The target was the ChsH2 C-terminal OB-fold domain-containing protein from Thermodesulfobacteriota.

Target sequence: MAEISDKDEVLFPELFNVDKEGRVRLVAGYSKESNNWTFPKYLADPVSFSDEVEERLLSPTGELHSFTVVRRSMPEFPVPYALALVDFPEGVRVMAQVETNDPEGLKIGQRMGVTVGTVKKSKDGKDVKSYKFVPVNN

Starting minibinder sequence: GSEEEEAEFAQKFEEAQEEVAELMAAAQSGDESSEEHLKEARKLIESLKEIVKMVSEEHKEELEIWVAQFEAFVDSLEQ

Nothing was measured in the lab: every structure and outcome below is a computed prediction.

## Candidate 1: E62H

Binder Glu62, in helix 3, lay against target Phe12, near the like charge of Glu14. The E62H variant was predicted to bind more tightly than the starting design and became the reference, the design to beat. His62 touched target Phe12, Leu15 and Pro40, probably relieving repulsion while fitting a ring into a nonpolar patch.

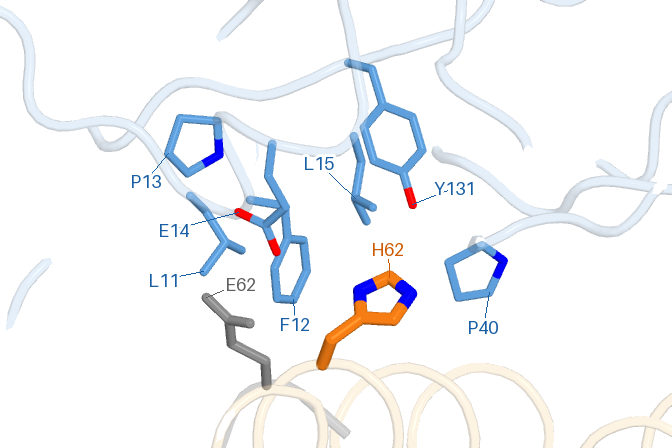
E62H beside target Phe12, Glu14, Leu15 and Pro40, with the old side chain gray, the new one orange and target residues blue. Dashes in these pictures mark polar contacts in a single prediction; a bond that most other predictions lack is treated as absent in the text.

## Candidate 2: E6Y/Q11E/F13L

In binder helix 1, Glu6 touched target Tyr42 and hydrogen-bonded to the Leu43 backbone, Gln11 bonded to the Pro46 backbone, and Phe13 grazed Met95. The variant showed poorer predicted binding and was dropped. Tyr6 kept only a Leu43 contact, Glu11 had no steady partner, and Leu13 skimmed Tyr42. Losing both hydrogen bonds may explain the decline.

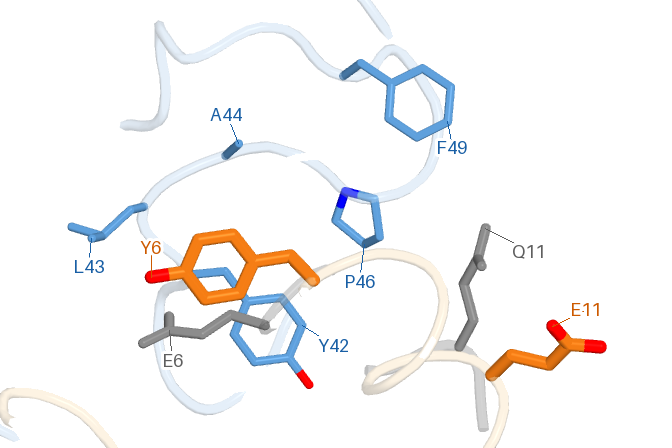
E6Y/Q11E with target Tyr42, Leu43 and Pro46.

## Candidate 3: E3K/E4L/Q28N

Binder Glu3 touched target Leu43 near the negative Asp51, while Glu4 and Gln28 lacked steady contacts. Under these swaps, predicted affinity rose sharply, giving a new reference. Lys3 met target Asp51, Leu4 rested on Phe49, and Asn28 touched Ser66 and Ile108 and hydrogen-bonded to the Phe67 backbone. Charge pairing, nonpolar contact and the added bond could all have helped.

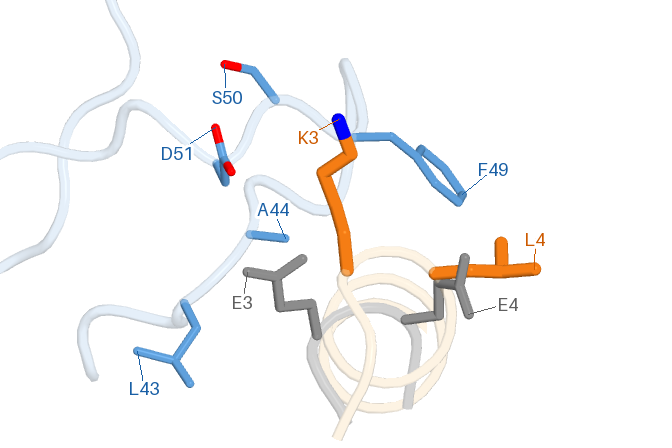
E3K/E4L with target Leu43, Phe49 and Asp51.

## Candidate 4: E6N/W66L/F73A

Binder Glu6 lay along target Tyr42, Leu43 and Ala44; Trp66 touched Met95, and Phe73 touched Thr68. Computed affinity stood about level with that of the reference, which was retained. Asn6 preserved the Leu43 backbone bond, Leu66 met target Phe12, and Ala73 made only glancing contacts. Either the swaps were tolerated or their effects cancelled.

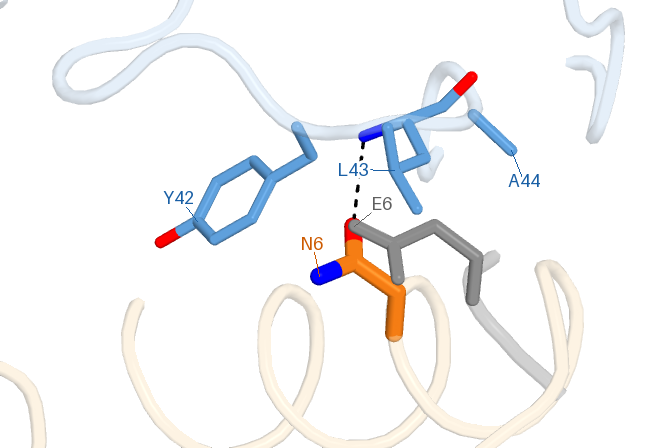
E6N with target Tyr42, Leu43 and Ala44.

## Candidate 5: E6Q/A21Y/S76A

Besides replacing Glu6, this candidate changed binder Ala21, against target Arg93, and Ser76, which brushed Thr68. Of the two designs, the better predicted binder was by far the reference, so it stayed. Gln6 kept the backbone bond, Tyr21 met target His65 and Ala76 touched Thr68. The binder shifted, perhaps to accommodate the bulky tyrosine, and its Gln11 left target Pro46 and Phe49.

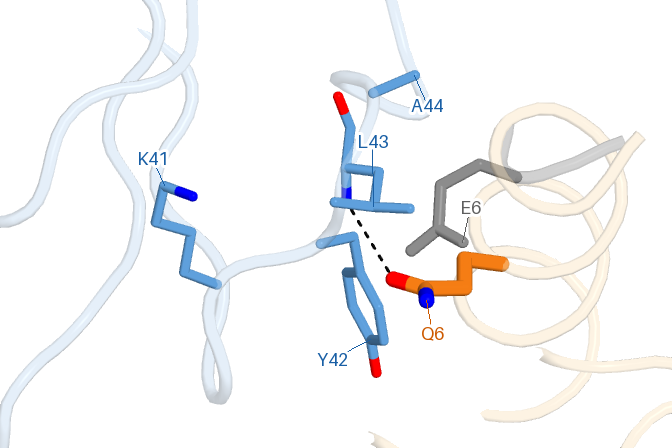
E6Q with target Tyr42, Leu43 and Ala44.

## Candidate 6: E6R/A7F/E61M/A72E

Binder Glu6 held its Leu43 bond, Ala7 touched target Phe49, Glu61 touched Leu11 and Phe12, and Ala72 skimmed the region around Arg72. The variant was predicted to bind far less tightly and was discarded. Phe7 reached target Pro46 and Phe49, Met61 kept only Phe12, and Glu72 met Ser73. Arg6 and the unchanged Gln11 lost their backbone bonds, a plausible cause.

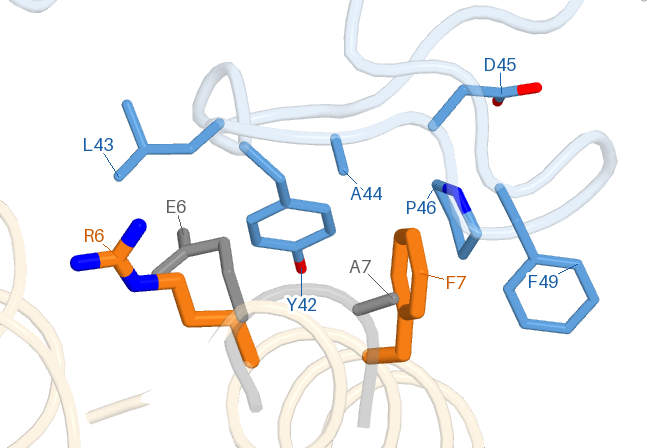
E6R/A7F with target Leu43, Pro46 and Phe49.

## Candidate 7: F9L/A21D/H62F/S76D

Binder Phe9 touched target Tyr42, Ala21 touched Arg93, and Ser76 grazed Thr68; in this reference, His62 also hydrogen-bonded to Tyr131. The variant showed much poorer predicted binding and was set aside. Asp21 formed a salt bridge with target Arg93, and Asp76 bonded to the backbone of Arg71 and Arg72. However, Leu9 lost contact and Phe62 could not hydrogen-bond to Tyr131, losses that may have outweighed those gains.

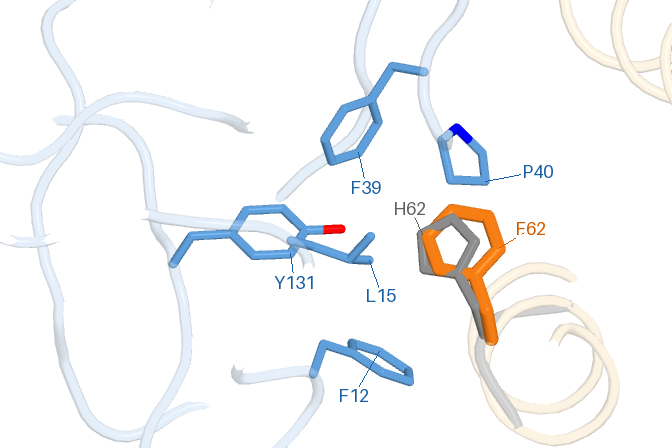
H62F with target Phe12, Leu15, Phe39, Pro40 and Tyr131.

## Candidate 8: E6Y

Only binder Glu6 changed, the residue spanning target Tyr42 to Ala44 and bonding to the Leu43 backbone. Under E6Y, modelled affinity fell steeply, and the reference stood. Tyr6 merely touched Leu43, and binder Gln11 lost its hold on target Pro46 and Phe49. The ring seemed a poor substitute for a compact hydrogen-bonding group.

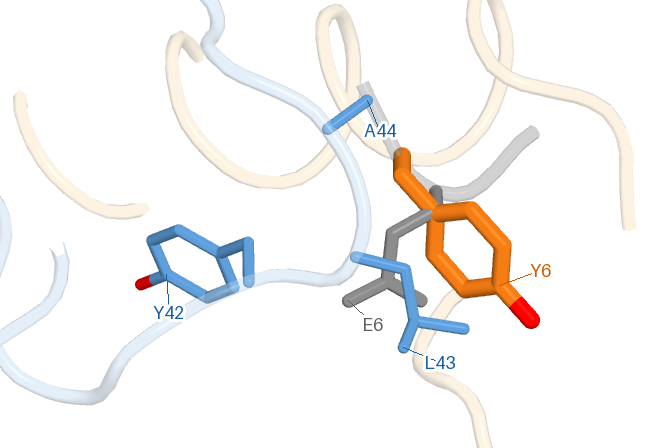
E6Y with target Tyr42, Leu43 and Ala44.

## Candidate 9: K43E/W66L

Binder Lys43, in helix 2, had no steady target contact, and Trp66 touched target Met95. Predicted affinity after K43E/W66L stood above that of the reference, and both swaps were carried forward. The binder repositioned, with Leu66 against target Phe12 and Pro40 and Glu43 still unengaged. Leucine may have fitted better, but W66L was never tested alone and had also appeared in the neutral candidate 4.

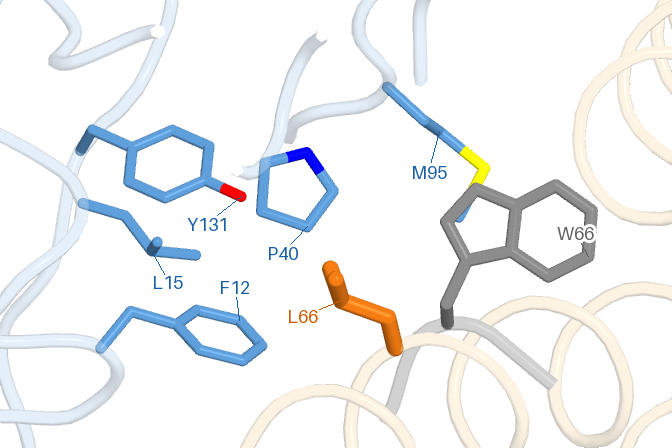
W66L with target Phe12, Pro40 and Met95.

## Candidate 10: A7D/A21S/N28D

Binder Ala7 touched target Pro46 and Phe49, Ala21 lay loosely near His65, and Asn28 touched Phe67 and Thr68. Of the two designs, the reference was predicted to bind far better and was kept. The binder shifted: Asp7 traded Phe49 for Ala44, Ser21 hydrogen-bonded to His65, and Asp28 disengaged. Charges probably suited neither the nonpolar patch at position 7 nor the strand beside position 28.

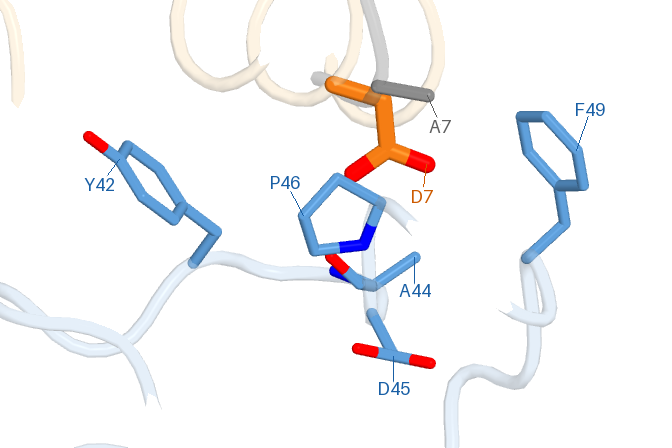
A7D with target Ala44, Pro46 and Phe49.

## Candidate 11: A10Q/M24L/F70L

Binder Ala10 touched target Tyr42 and Pro46, Met24 spread across Ser66 to Thr68, Leu83 to Leu85 and Met95, and Phe70 touched Met95. The variant was expected to bind far less tightly and was rejected. Gln10 added target Thr38, but Leu24 kept only Ser66 and Leu70 hardly reached Met95. Methionine's long, flexible chain may have been needed to cover these strands.

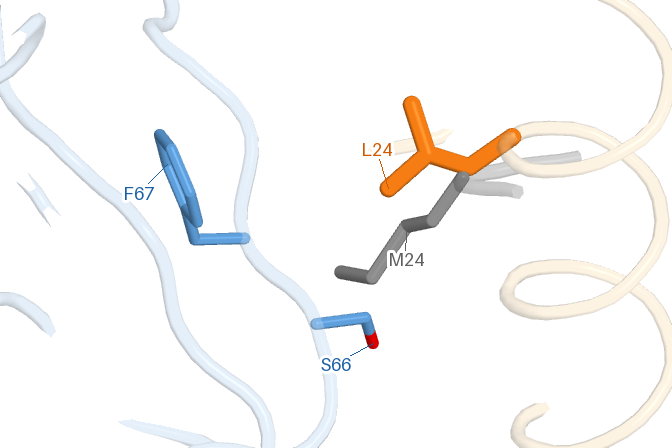
M24L with target Ser66 and Phe67, the old binder laid onto the new pose.

## Candidate 12: A7Y/N28M/Q69V/Q79E

Binder Ala7 touched target Pro46 and Phe49, Asn28 touched Phe67 and Thr68, Gln69 touched Phe12, and Gln79 touched Arg72. The variant showed much weaker computed binding and went no further. The new side chains kept those partners, except that Met28 lost Thr68. Binder Met24 also left target Leu83 and Met95, but these modest changes did not clearly explain so large a drop.

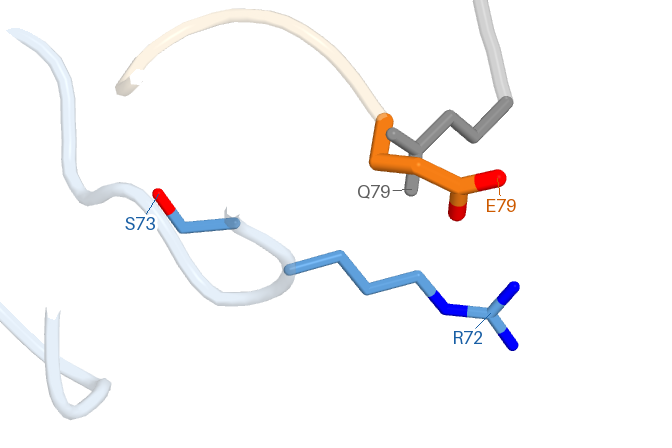
Q79E with target Arg72 and Ser73.

## Candidate 13: H59D

Binder His59, in helix 3, rested on target Leu43. Under H59D, predicted affinity dropped sharply, leaving the reference in place. Asp59 scarcely reached Leu43, the binder shifted, and its distant Met24 lost target Phe67, Thr68 and Leu83. A short, charged side chain was probably a poor partner for leucine.

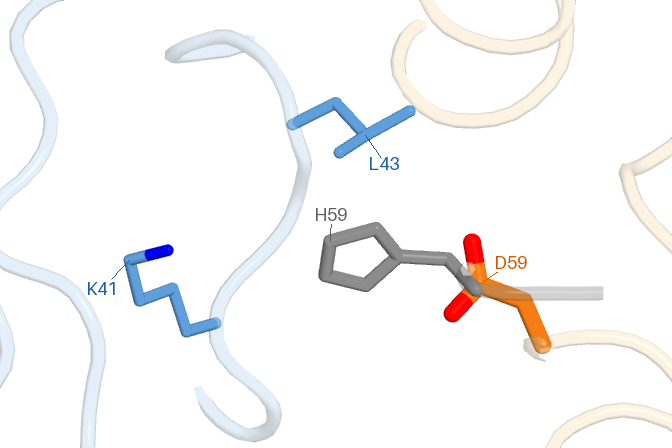
H59D with target Lys41 and Leu43.

## Candidate 14: A21V/I65W/Q69L/S76D

Binder Ala21 grazed target His65 and its surroundings, Ile65 touched Leu11 and Phe12, Gln69 touched Phe12, and Ser76 brushed Val70 and Arg72. Modelled affinity stood above that of the reference, so all these swaps were adopted. Val21 met target His65, Trp65 covered Phe12, Phe77 and Val119, and Leu69 reached Leu83, Met95 and Gln97. Asp76 bonded to the backbone of Arg71 and Arg72. Broader nonpolar contact may have helped, though no swap was isolated.

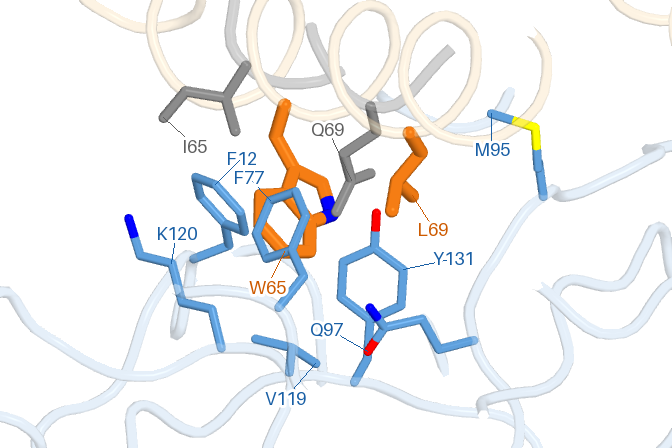
I65W/Q69L with target Phe12, Phe77, Met95, Gln97 and Val119.

## Candidate 15: A10Q/L63Y

Binder Ala10 touched target Tyr42 and Pro46, while Leu63 touched Pro40 and Tyr42. Of the two designs, the better predicted binder was the reference, which remained. Gln10 kept its partners, but Tyr63 lost Pro40 and binder Ala7 left Pro46 and Phe49. The larger side chains may have crowded this target loop.

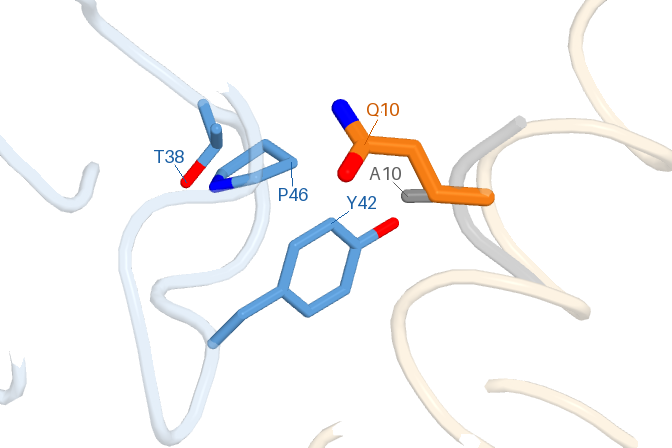
A10Q with target Thr38, Tyr42 and Pro46.

## Candidate 16: E6Q/F13N

Binder Glu6 touched target Tyr42 and bonded to the Leu43 backbone, and Phe13 touched Met95. The variant was predicted to bind less tightly and was not kept. Gln6 preserved its contacts, whereas Asn13 had no steady partner. The lost ring was a likely cause, although Gln6 could have contributed.

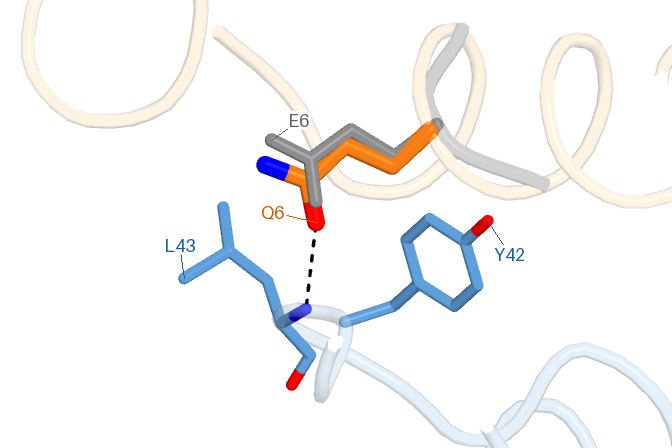
E6Q with target Tyr42 and Leu43.

## The final design

Candidate 14 was the best overall, predicted to bind far better than the start. It carried E3K/E4L/A21V/Q28N/K43E/E62H/I65W/W66L/Q69L/S76D.

Final sequence: GSKLEEAEFAQKFEEAQEEVVELMAAANSGDESSEEHLKEARELIESLKEIVKMVSEEHKEHLEWLVALFEAFVDDLEQ

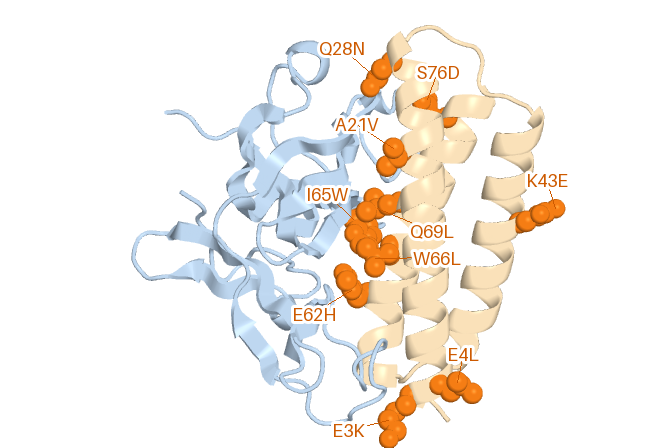
The final complex, with the target pale blue, the binder pale orange and side chains that differ from the start as orange spheres.

The predictions favored an interface built on binder helices 1 and 3. Single swaps gave the firmest evidence: glutamate over tyrosine at position 6, bonding to the target's Leu43 backbone; histidine over aspartate at 59, against Leu43; and histidine over glutamate at 62, beside Phe12, Pro40 and Tyr131.

Grouped swaps more tentatively favored small side chains at binder positions 7 and 10, near target Pro46, and nonpolar ones elsewhere: Phe13, Val21, Met24 and Leu69 over the target's strands, Leu63 by Pro40, and Trp65 by Phe12 and Phe77. Favored polar partners were binder Lys3 for target Asp51, Asn28 for the Phe67 backbone, and Asp76 for the backbone of Arg71 and Arg72.

The predictions argued against acidic side chains near target Glu14 or Asp51 or at binder positions 7, 28 and 59, against bulk at 6, 7 and 10, and against giving up the reach of Met24.